# Interface mutations in a nanobody against a Bradyrhizobium DUF2285 protein

The binder covered a largely helical surface of a DUF2285 domain-containing protein from Bradyrhizobium, where aliphatic side chains lay among arginines and glutamates. The binder was a nanobody (VHH) of 118 residues.

Target sequence: MNRPPVDPDVADAAPNESAMTTYDEQHVVTYIRLLQAEGEGADWREVARIVLHIDPEREPERARTAYQSHLARAKWVTEQGRLLRGAGSK

Starting nanobody: EVQLVESGGGVVQPGGSLRLSCAASGFTSSIILMAWYRQAAGIERELIASILTEGFIYYVDSVKGRFTISRDNSENTMYLQMNSLRAEDTGLYYCARLKSWRPPSYYWGQGTLVTVSS

Modelled complex:
Amino acid sequence: MNRPPVDPDVADAAPNESAMTTYDEQHVVTYIRLLQAEGEGADWREVARIVLHIDPEREPERARTAYQSHLARAKWVTEQGRLLRGAGSK
Amino acid sequence: EVQLVESGGGVVQPGGSLRLSCAASGFTSSIILMAWYRQAAGIERELIASILTEGFIYYVDSVKGRFTISRDNSENTMYLQMNSLRAEDTGLYYCARLKSWRPPSYYWGQGTLVTVSS
Repeated sequence: MNRPPVDPDVADAAPNESAMTTYDEQHVVTYIRLLQAEGEGADWREVARIVLHIDPEREPERARTAYQSHLARAKWVTEQGRLLRGAGSK
Repeated sequence: EVQLVESGGGVVQPGGSLRLSCAASGFTSSIILMAWYRQAAGIERELIASILTEGFIYYVDSVKGRFTISRDNSENTMYLQMNSLRAEDTGLYYCARLKSWRPPSYYWGQGTLVTVSS
């Protein structure tokens, strides 16, 4: 059974592979939500609680690691999309 | 305000085709995730396909190769081309658009009914 793409649970750390993985395909919505939150200047702890489902007060290191790795992965994934499409978007 | 309006549903025989449309209005975000969900009787709403502004597309396995999601950015319209329809594709098809990061929710359309029967 596929998890809904809007609000899936996450691994403690995002992939660091050089290519898109099945995990990335299943977490594209998670990545977009992280980028939106960063663009709005949201508090990373609140983002970890809401988007990643990790309580930063109960599990501060797990929340920080998950947040930092998934945000970095989100940036990489969106950069790969632009590069694969070629010249700028319409 | 934000509105999503679906159209294109109907009755079709197995093996047939339908094209659903979702007209969107009232959006201001530059990063857009839109999706099609379907709901069969007695089952919770399920994701069928999604599309991002950047062109990333996702399909659930049960529709891969049969359904095609696309988008016309100039008209803010998303489409779902459904080919090789089967009885299990019967249901209410919803257009959805990601609302914001804070609540993990969509704006929803009213749904358009697709019935596949002989």

All structures and binding outcomes described here were computed rather than measured. Residues are numbered sequentially along each chain, not by an antibody scheme.

At the start, Trp101 of the binder's CDR3 occupied a pocket lined by target Arg33, Gln36, Ala37, Ala42, Glu46, Val47, Ile50 and Val51. Binder Arg102 formed a salt bridge with target Glu46, while CDR2 reached target Ile32, Val77, Gly81 and Arg85.

## 1. G55R/P103S

Modelling G55R/P103S suggested better binding, and the variant replaced the start as the baseline. In CDR2, Arg55 packed against target Gly81, where glycine had made no lasting contact. CDR3 position 103 only grazed target Arg33 with either residue. The pose shifted, bringing binder Leu47 and Pro104 against target Pro4 and Val6, respectively.

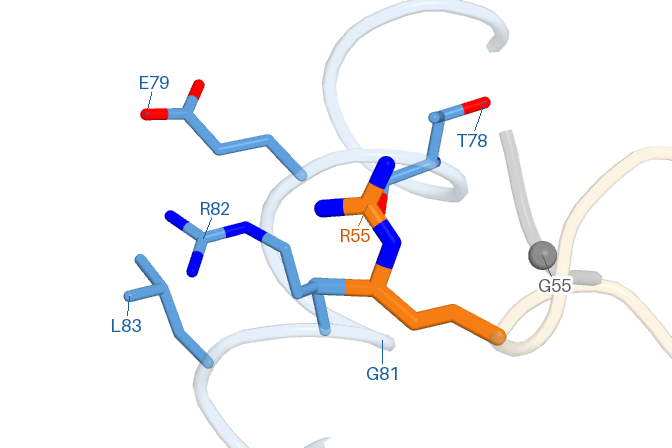
G55R near target Thr78, Glu79, Gly81 and Arg82, with the old binder overlaid on the new pose (old side chain gray, new orange, target blue). Only one of the repeated predictions is pictured each time, with dashes for its possible hydrogen bonds; the description keeps to bonds found in a majority of the models.

## 2. I32N/S103P

With I32N/S103P in place, the nanobody was predicted to bind worse than the baseline. In CDR1, Asn32 lost most of isoleucine's packing against target Gln36, while the restored Pro103 remained peripheral. Neither mutation could be singled out.

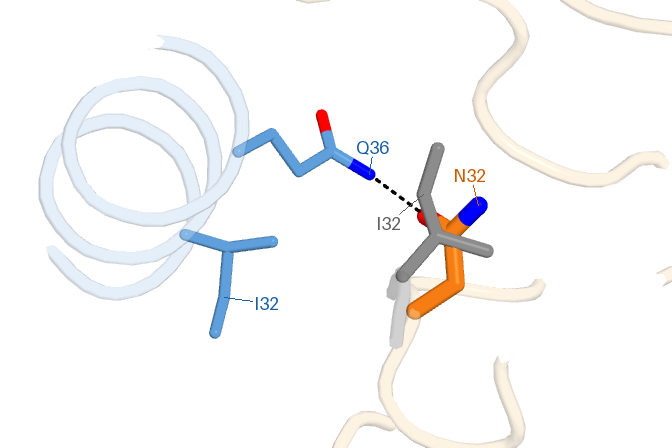
Binder I32N beside target Ile32 and Gln36.

## 3. W101Y

For W101Y, binding was expected to be poorer. Tyrosine kept the backbone hydrogen bond to target Arg33 and hydrogen-bonded to target Glu46 instead of Glu40, but lost contact with target Gln36, Val47, Ile50 and Val51. The smaller ring probably left the hydrophobic pocket underfilled.

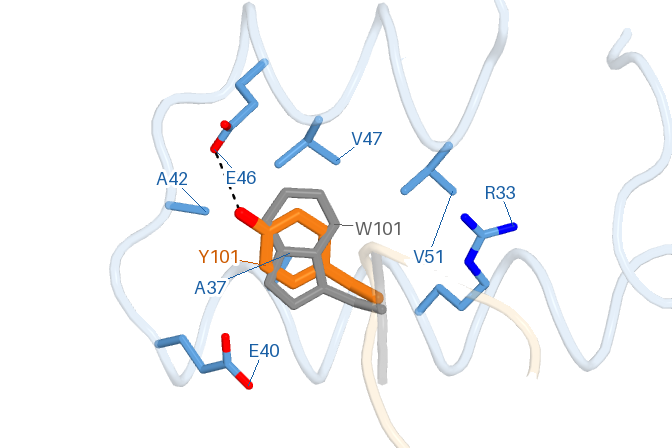
W101Y among target Arg33, Ala37, Glu40, Ala42 and Glu46.

## 4. I32Y

Against the baseline, I32Y was computed to be about equivalent and was not retained. Tyrosine only brushed target Gln36, suggesting that isoleucine's packing there was dispensable.

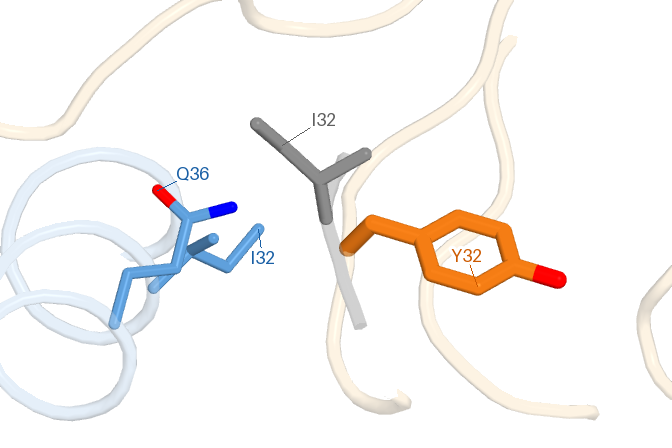
Binder I32Y beside target Ile32 and Gln36.

## 5. I31K/I32Y/T53S/F56Y

Predicted affinity for I31K/I32Y/T53S/F56Y was greatly improved, and all four mutations entered the baseline. In a shifted pose, the CDR2 ring at position 56 moved from target Met20 and Val77 to Leu35, Lys75 and Thr78. Binder Ile57 gained a backbone-to-backbone hydrogen bond with target Thr78 and packed against target Arg82, and binder Tyr58 met target Val77.

In CDR1, Lys31 gained a backbone hydrogen bond to target Gln36, whereas binder Tyr32 and Ser53 made little or no contact. The reseating of CDR2 may explain the gain, but no single mutation could be credited.

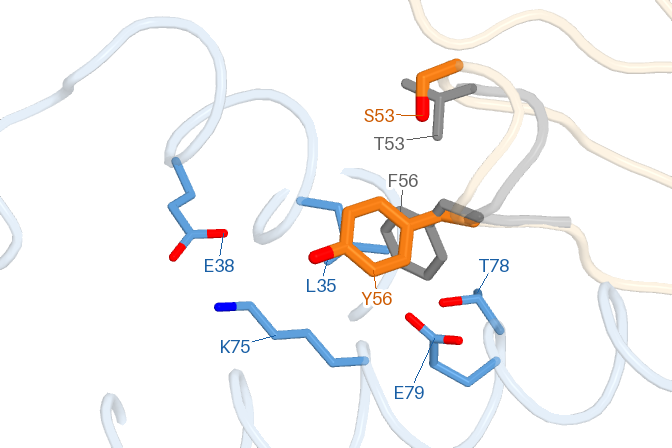
F56Y and T53S near target Leu35, Lys75 and Thr78, with the old binder overlaid on the new pose.

## 6. R55Q/Y56N/Y58M/L98D

In the R55Q/Y56N/Y58M/L98D variant, modelled binding was far weaker than in the baseline. Binder Gln55 met target Gly81, and binder Met58 lay against target Met20, Glu25 and Val28. Binder Asn56 traded the tyrosine's packing for a hydrogen bond to the target Val77 backbone. In CDR3, Asp98 gave up leucine's packing against target Arg33 and Gln36. Binder Lys31 and Ile57 also lost their backbone hydrogen bonds. The new contacts apparently could not replace two aromatic rings and a leucine.

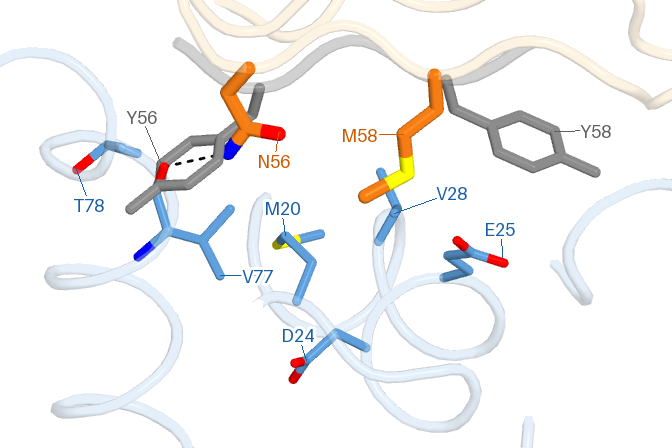
Y58M and Y56N near target Met20, Glu25, Val28 and Val77, with the old binder overlaid on the new pose.

## 7. Y106L

Modelling Y106L suggested essentially unchanged binding, and the baseline stood. CDR3 Tyr106 had only skimmed target Ile32, and leucine made no steady contact. Binder Ile57 lost its hydrogen bond with target Thr78, so that bond alone seemed not to be decisive.

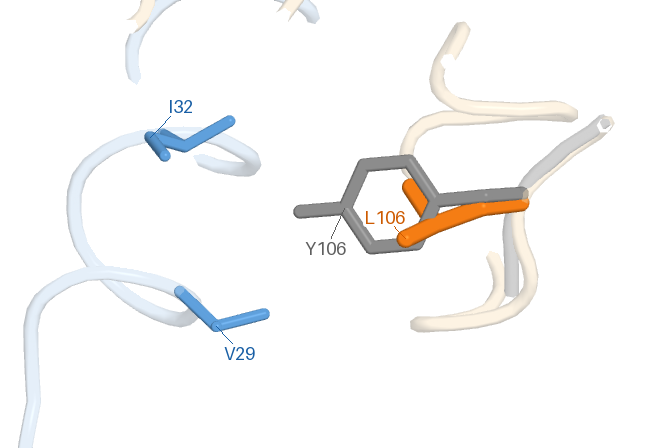
Y106L near target Val29 and Ile32.

## 8. Y56F/L98M

With Y56F/L98M in place, the nanobody was predicted to bind far worse. Binder Phe56 still met target Leu35 and Thr78 but not Lys75, and binder Met98 met target Arg33 but not Gln36. Binder Lys31 and Ile57 lost their backbone hydrogen bonds. The tyrosine hydroxyl, leucine's branched shape, or both may have helped seat the loops.

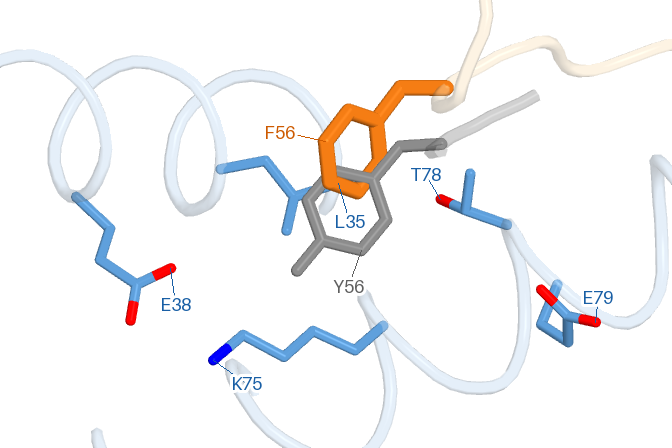
Y56F near target Leu35, Glu38, Lys75 and Thr78.

## 9. Y58F/L98N

For Y58F/L98N, binding was expected to be much poorer. Binder Phe58 preserved the packing against target Val28 and Val77. Binder Asn98 replaced leucine's packing with a hydrogen bond to target Gln36, which lost its bonds to the backbone at binder Lys31 and Leu33. Asparagine may have diverted the glutamine from CDR1, although it was not tested alone.

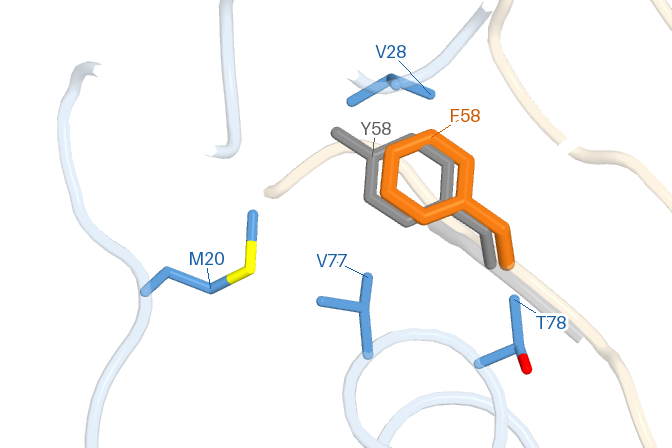
Y58F near target Met20, Val28 and Val77.

## 10. Y32R/Y106D

Against the baseline, Y32R/Y106D was computed to be far worse. Binder Arg32 formed a salt bridge with target Glu40, but neighbouring Lys31 lost its hydrogen bond to target Gln36. Binder Asp106 found no stable partner. The new ion pair evidently did not offset the cost of the combined changes.

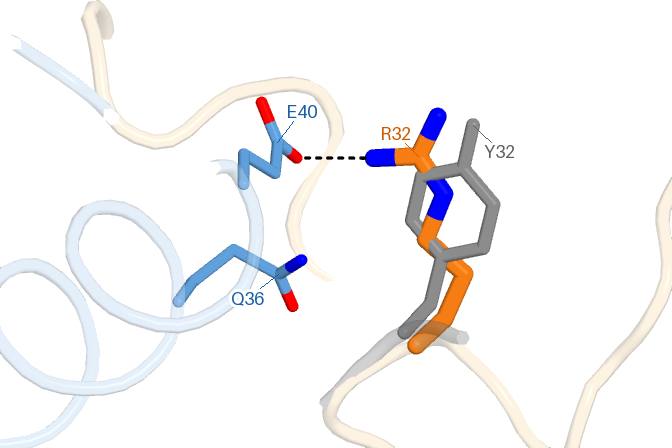
Y32R beside target Gln36 and Glu40.

## 11. W101F

Predicted affinity for W101F was severely compromised. Phenylalanine kept the backbone hydrogen bond to target Arg33 and contacts with target Ala37, Ala42 and Val47, but no longer reached Gln36, Glu46, Ile50 or Val51. As with tyrosine, one ring appeared too small for the pocket.

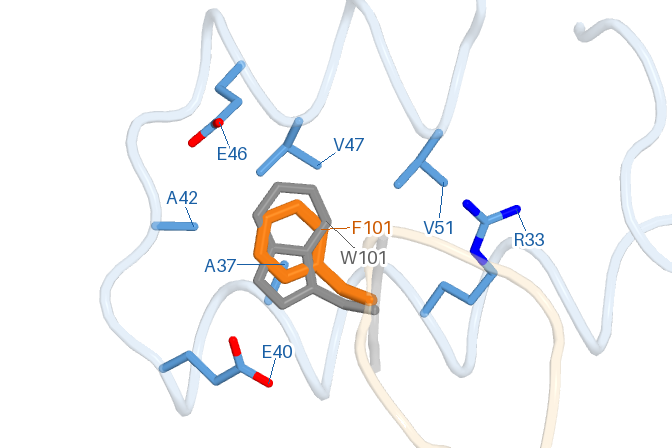
W101F among target Arg33, Ala37, Ala42, Val47 and Val51.

## 12. Y32N/L52I/E54W/L98Y

In the Y32N/L52I/E54W/L98Y variant, modelled binding was far weaker. Binder Asn32 stayed peripheral, Ile52 added packing against target Ile32, and binder Trp54 and Tyr98 made hydrogen bonds to target Arg85 and Arg33, respectively. However, binder Tyr56, Ile57 and Tyr59 lost their respective interactions with target Lys75, Thr78 and Gly81. The bulkier residues may have displaced CDR2.

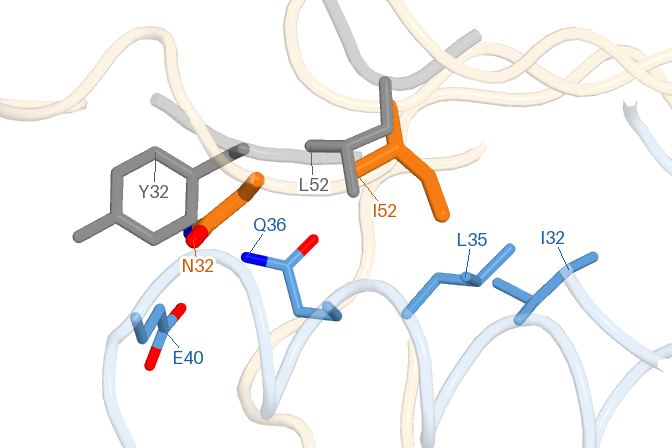
L52I and Y32N near target Ile32, Leu35, Gln36 and Glu40.

## 13. L33R/R102H

Modelling L33R/R102H suggested much poorer binding. In CDR1, arginine reproduced leucine's contacts with target Ile32 and Gln36. In CDR3, His102 kept its backbone hydrogen bond but lost the salt bridge with target Glu46 and the packing against target Ile50. That loss was a plausible cause, though the new charge beside a hydrophobic surface may also have contributed.

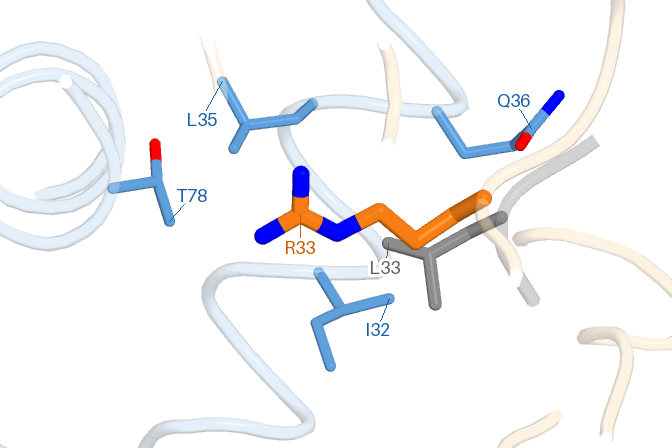
L33R near target Ile32, Leu35 and Gln36.

## 14. Y32V/L52N/Y56G/S103K

With Y32V/L52N/Y56G/S103K in place, the nanobody was predicted to bind far worse. Binder Asn52 and Gly56 both gave up packing against target Leu35, and glycine left target Lys75 and Thr78 largely uncovered. Binder positions 32 and 103 remained marginal, so the lost CDR2 packing was the likelier explanation.

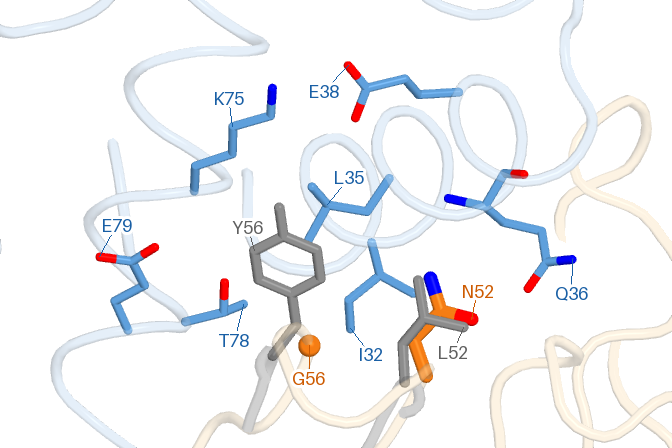
Y56G and L52N near target Ile32, Leu35, Lys75 and Thr78.

## 15. L52V/R55T/Y56R/P104E

For L52V/R55T/Y56R/P104E, binding was expected to be poorer. Binder Val52 and Thr55 changed the contacts little. Binder Arg56 hydrogen-bonded to the backbone of target Lys75 but sat near its positive charge. In CDR3, Glu104 gained a salt bridge with target Arg33 but lay close to target Asp7. Repulsion and lost aromatic packing may have outweighed the new bonds.

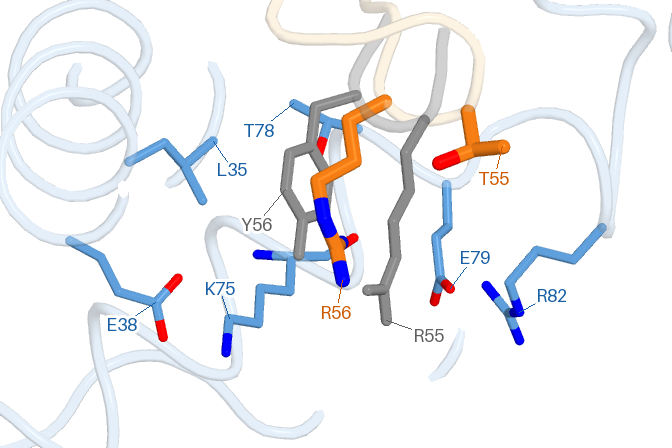
Y56R and R55T near target Leu35, Lys75, Thr78 and Glu79.

## 16. Y59E

Against the baseline, Y59E was computed to be worse. CDR2 Tyr59 had rested against target Gly81 and Arg85, whereas glutamate offered only a salt bridge with that arginine. Ring packing appeared to be worth more here than a complementary charge.

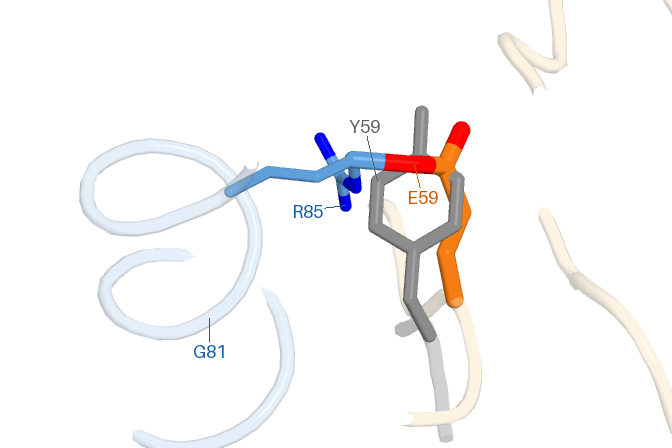
Y59E beside target Gly81 and Arg85.

## 17. Y106F

Predicted affinity for Y106F was improved, and the mutation was retained. Tyrosine had grazed target Ile32 and phenylalanine made no persistent contact, so direct interactions did not explain the gain. Elsewhere, binder Leu47 met target Val28 and binder Tyr56 met target Glu79, consistent with an indirect effect.

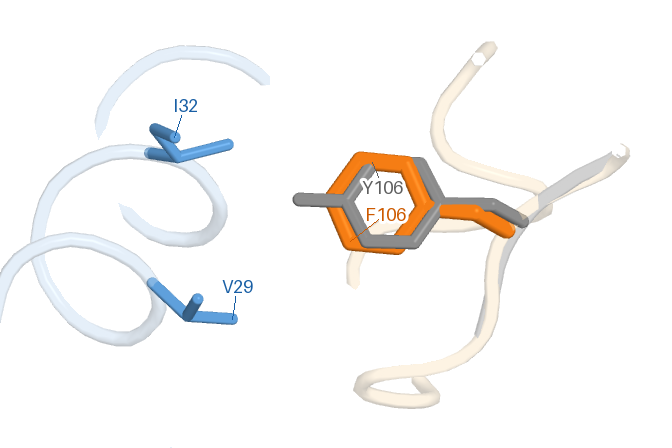
Y106F near target Val29 and Ile32.

## Final design and target preferences

The best design carried I31K/I32Y/T53S/G55R/F56Y/P103S/Y106F. It was predicted to bind far better than the start, with a confidently modelled interface.

Final nanobody: EVQLVESGGGVVQPGGSLRLSCAASGFTSSKYLMAWYRQAAGIERELIASILSERYIYYVDSVKGRFTISRDNSENTMYLQMNSLRAEDTGLYYCARLKSWRSPSFYWGQGTLVTVSS

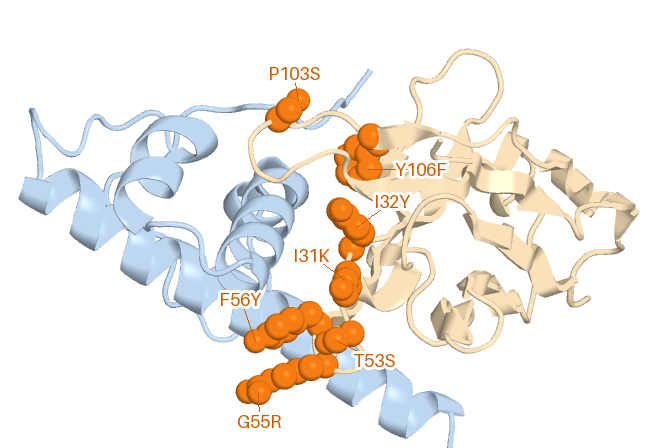
The final complex, with the target pale blue, the binder pale orange and side chains differing from the start as orange spheres.

In the binder's CDR3, the predictions favored tryptophan at 101 to fill the pocket, the best-isolated requirement. Combined mutations also supported leucine at 98 against target Arg33 and Gln36, and arginine at 102 opposite target Glu46. Phenylalanine was preferred at the peripheral position 106.

In CDR2, they favored leucine at 52 and tyrosine at 56 over target Leu35, tyrosine at 58 over target Val28 and Val77, and tyrosine rather than glutamate at 59, though only the last was tested alone. In CDR1, they favored backbone hydrogen bonds from positions 31 and 33 to target Gln36.

The predictions disfavored smaller rings at binder position 101 and variants that brought like charges together or exchanged broad packing for an isolated hydrogen bond or salt bridge.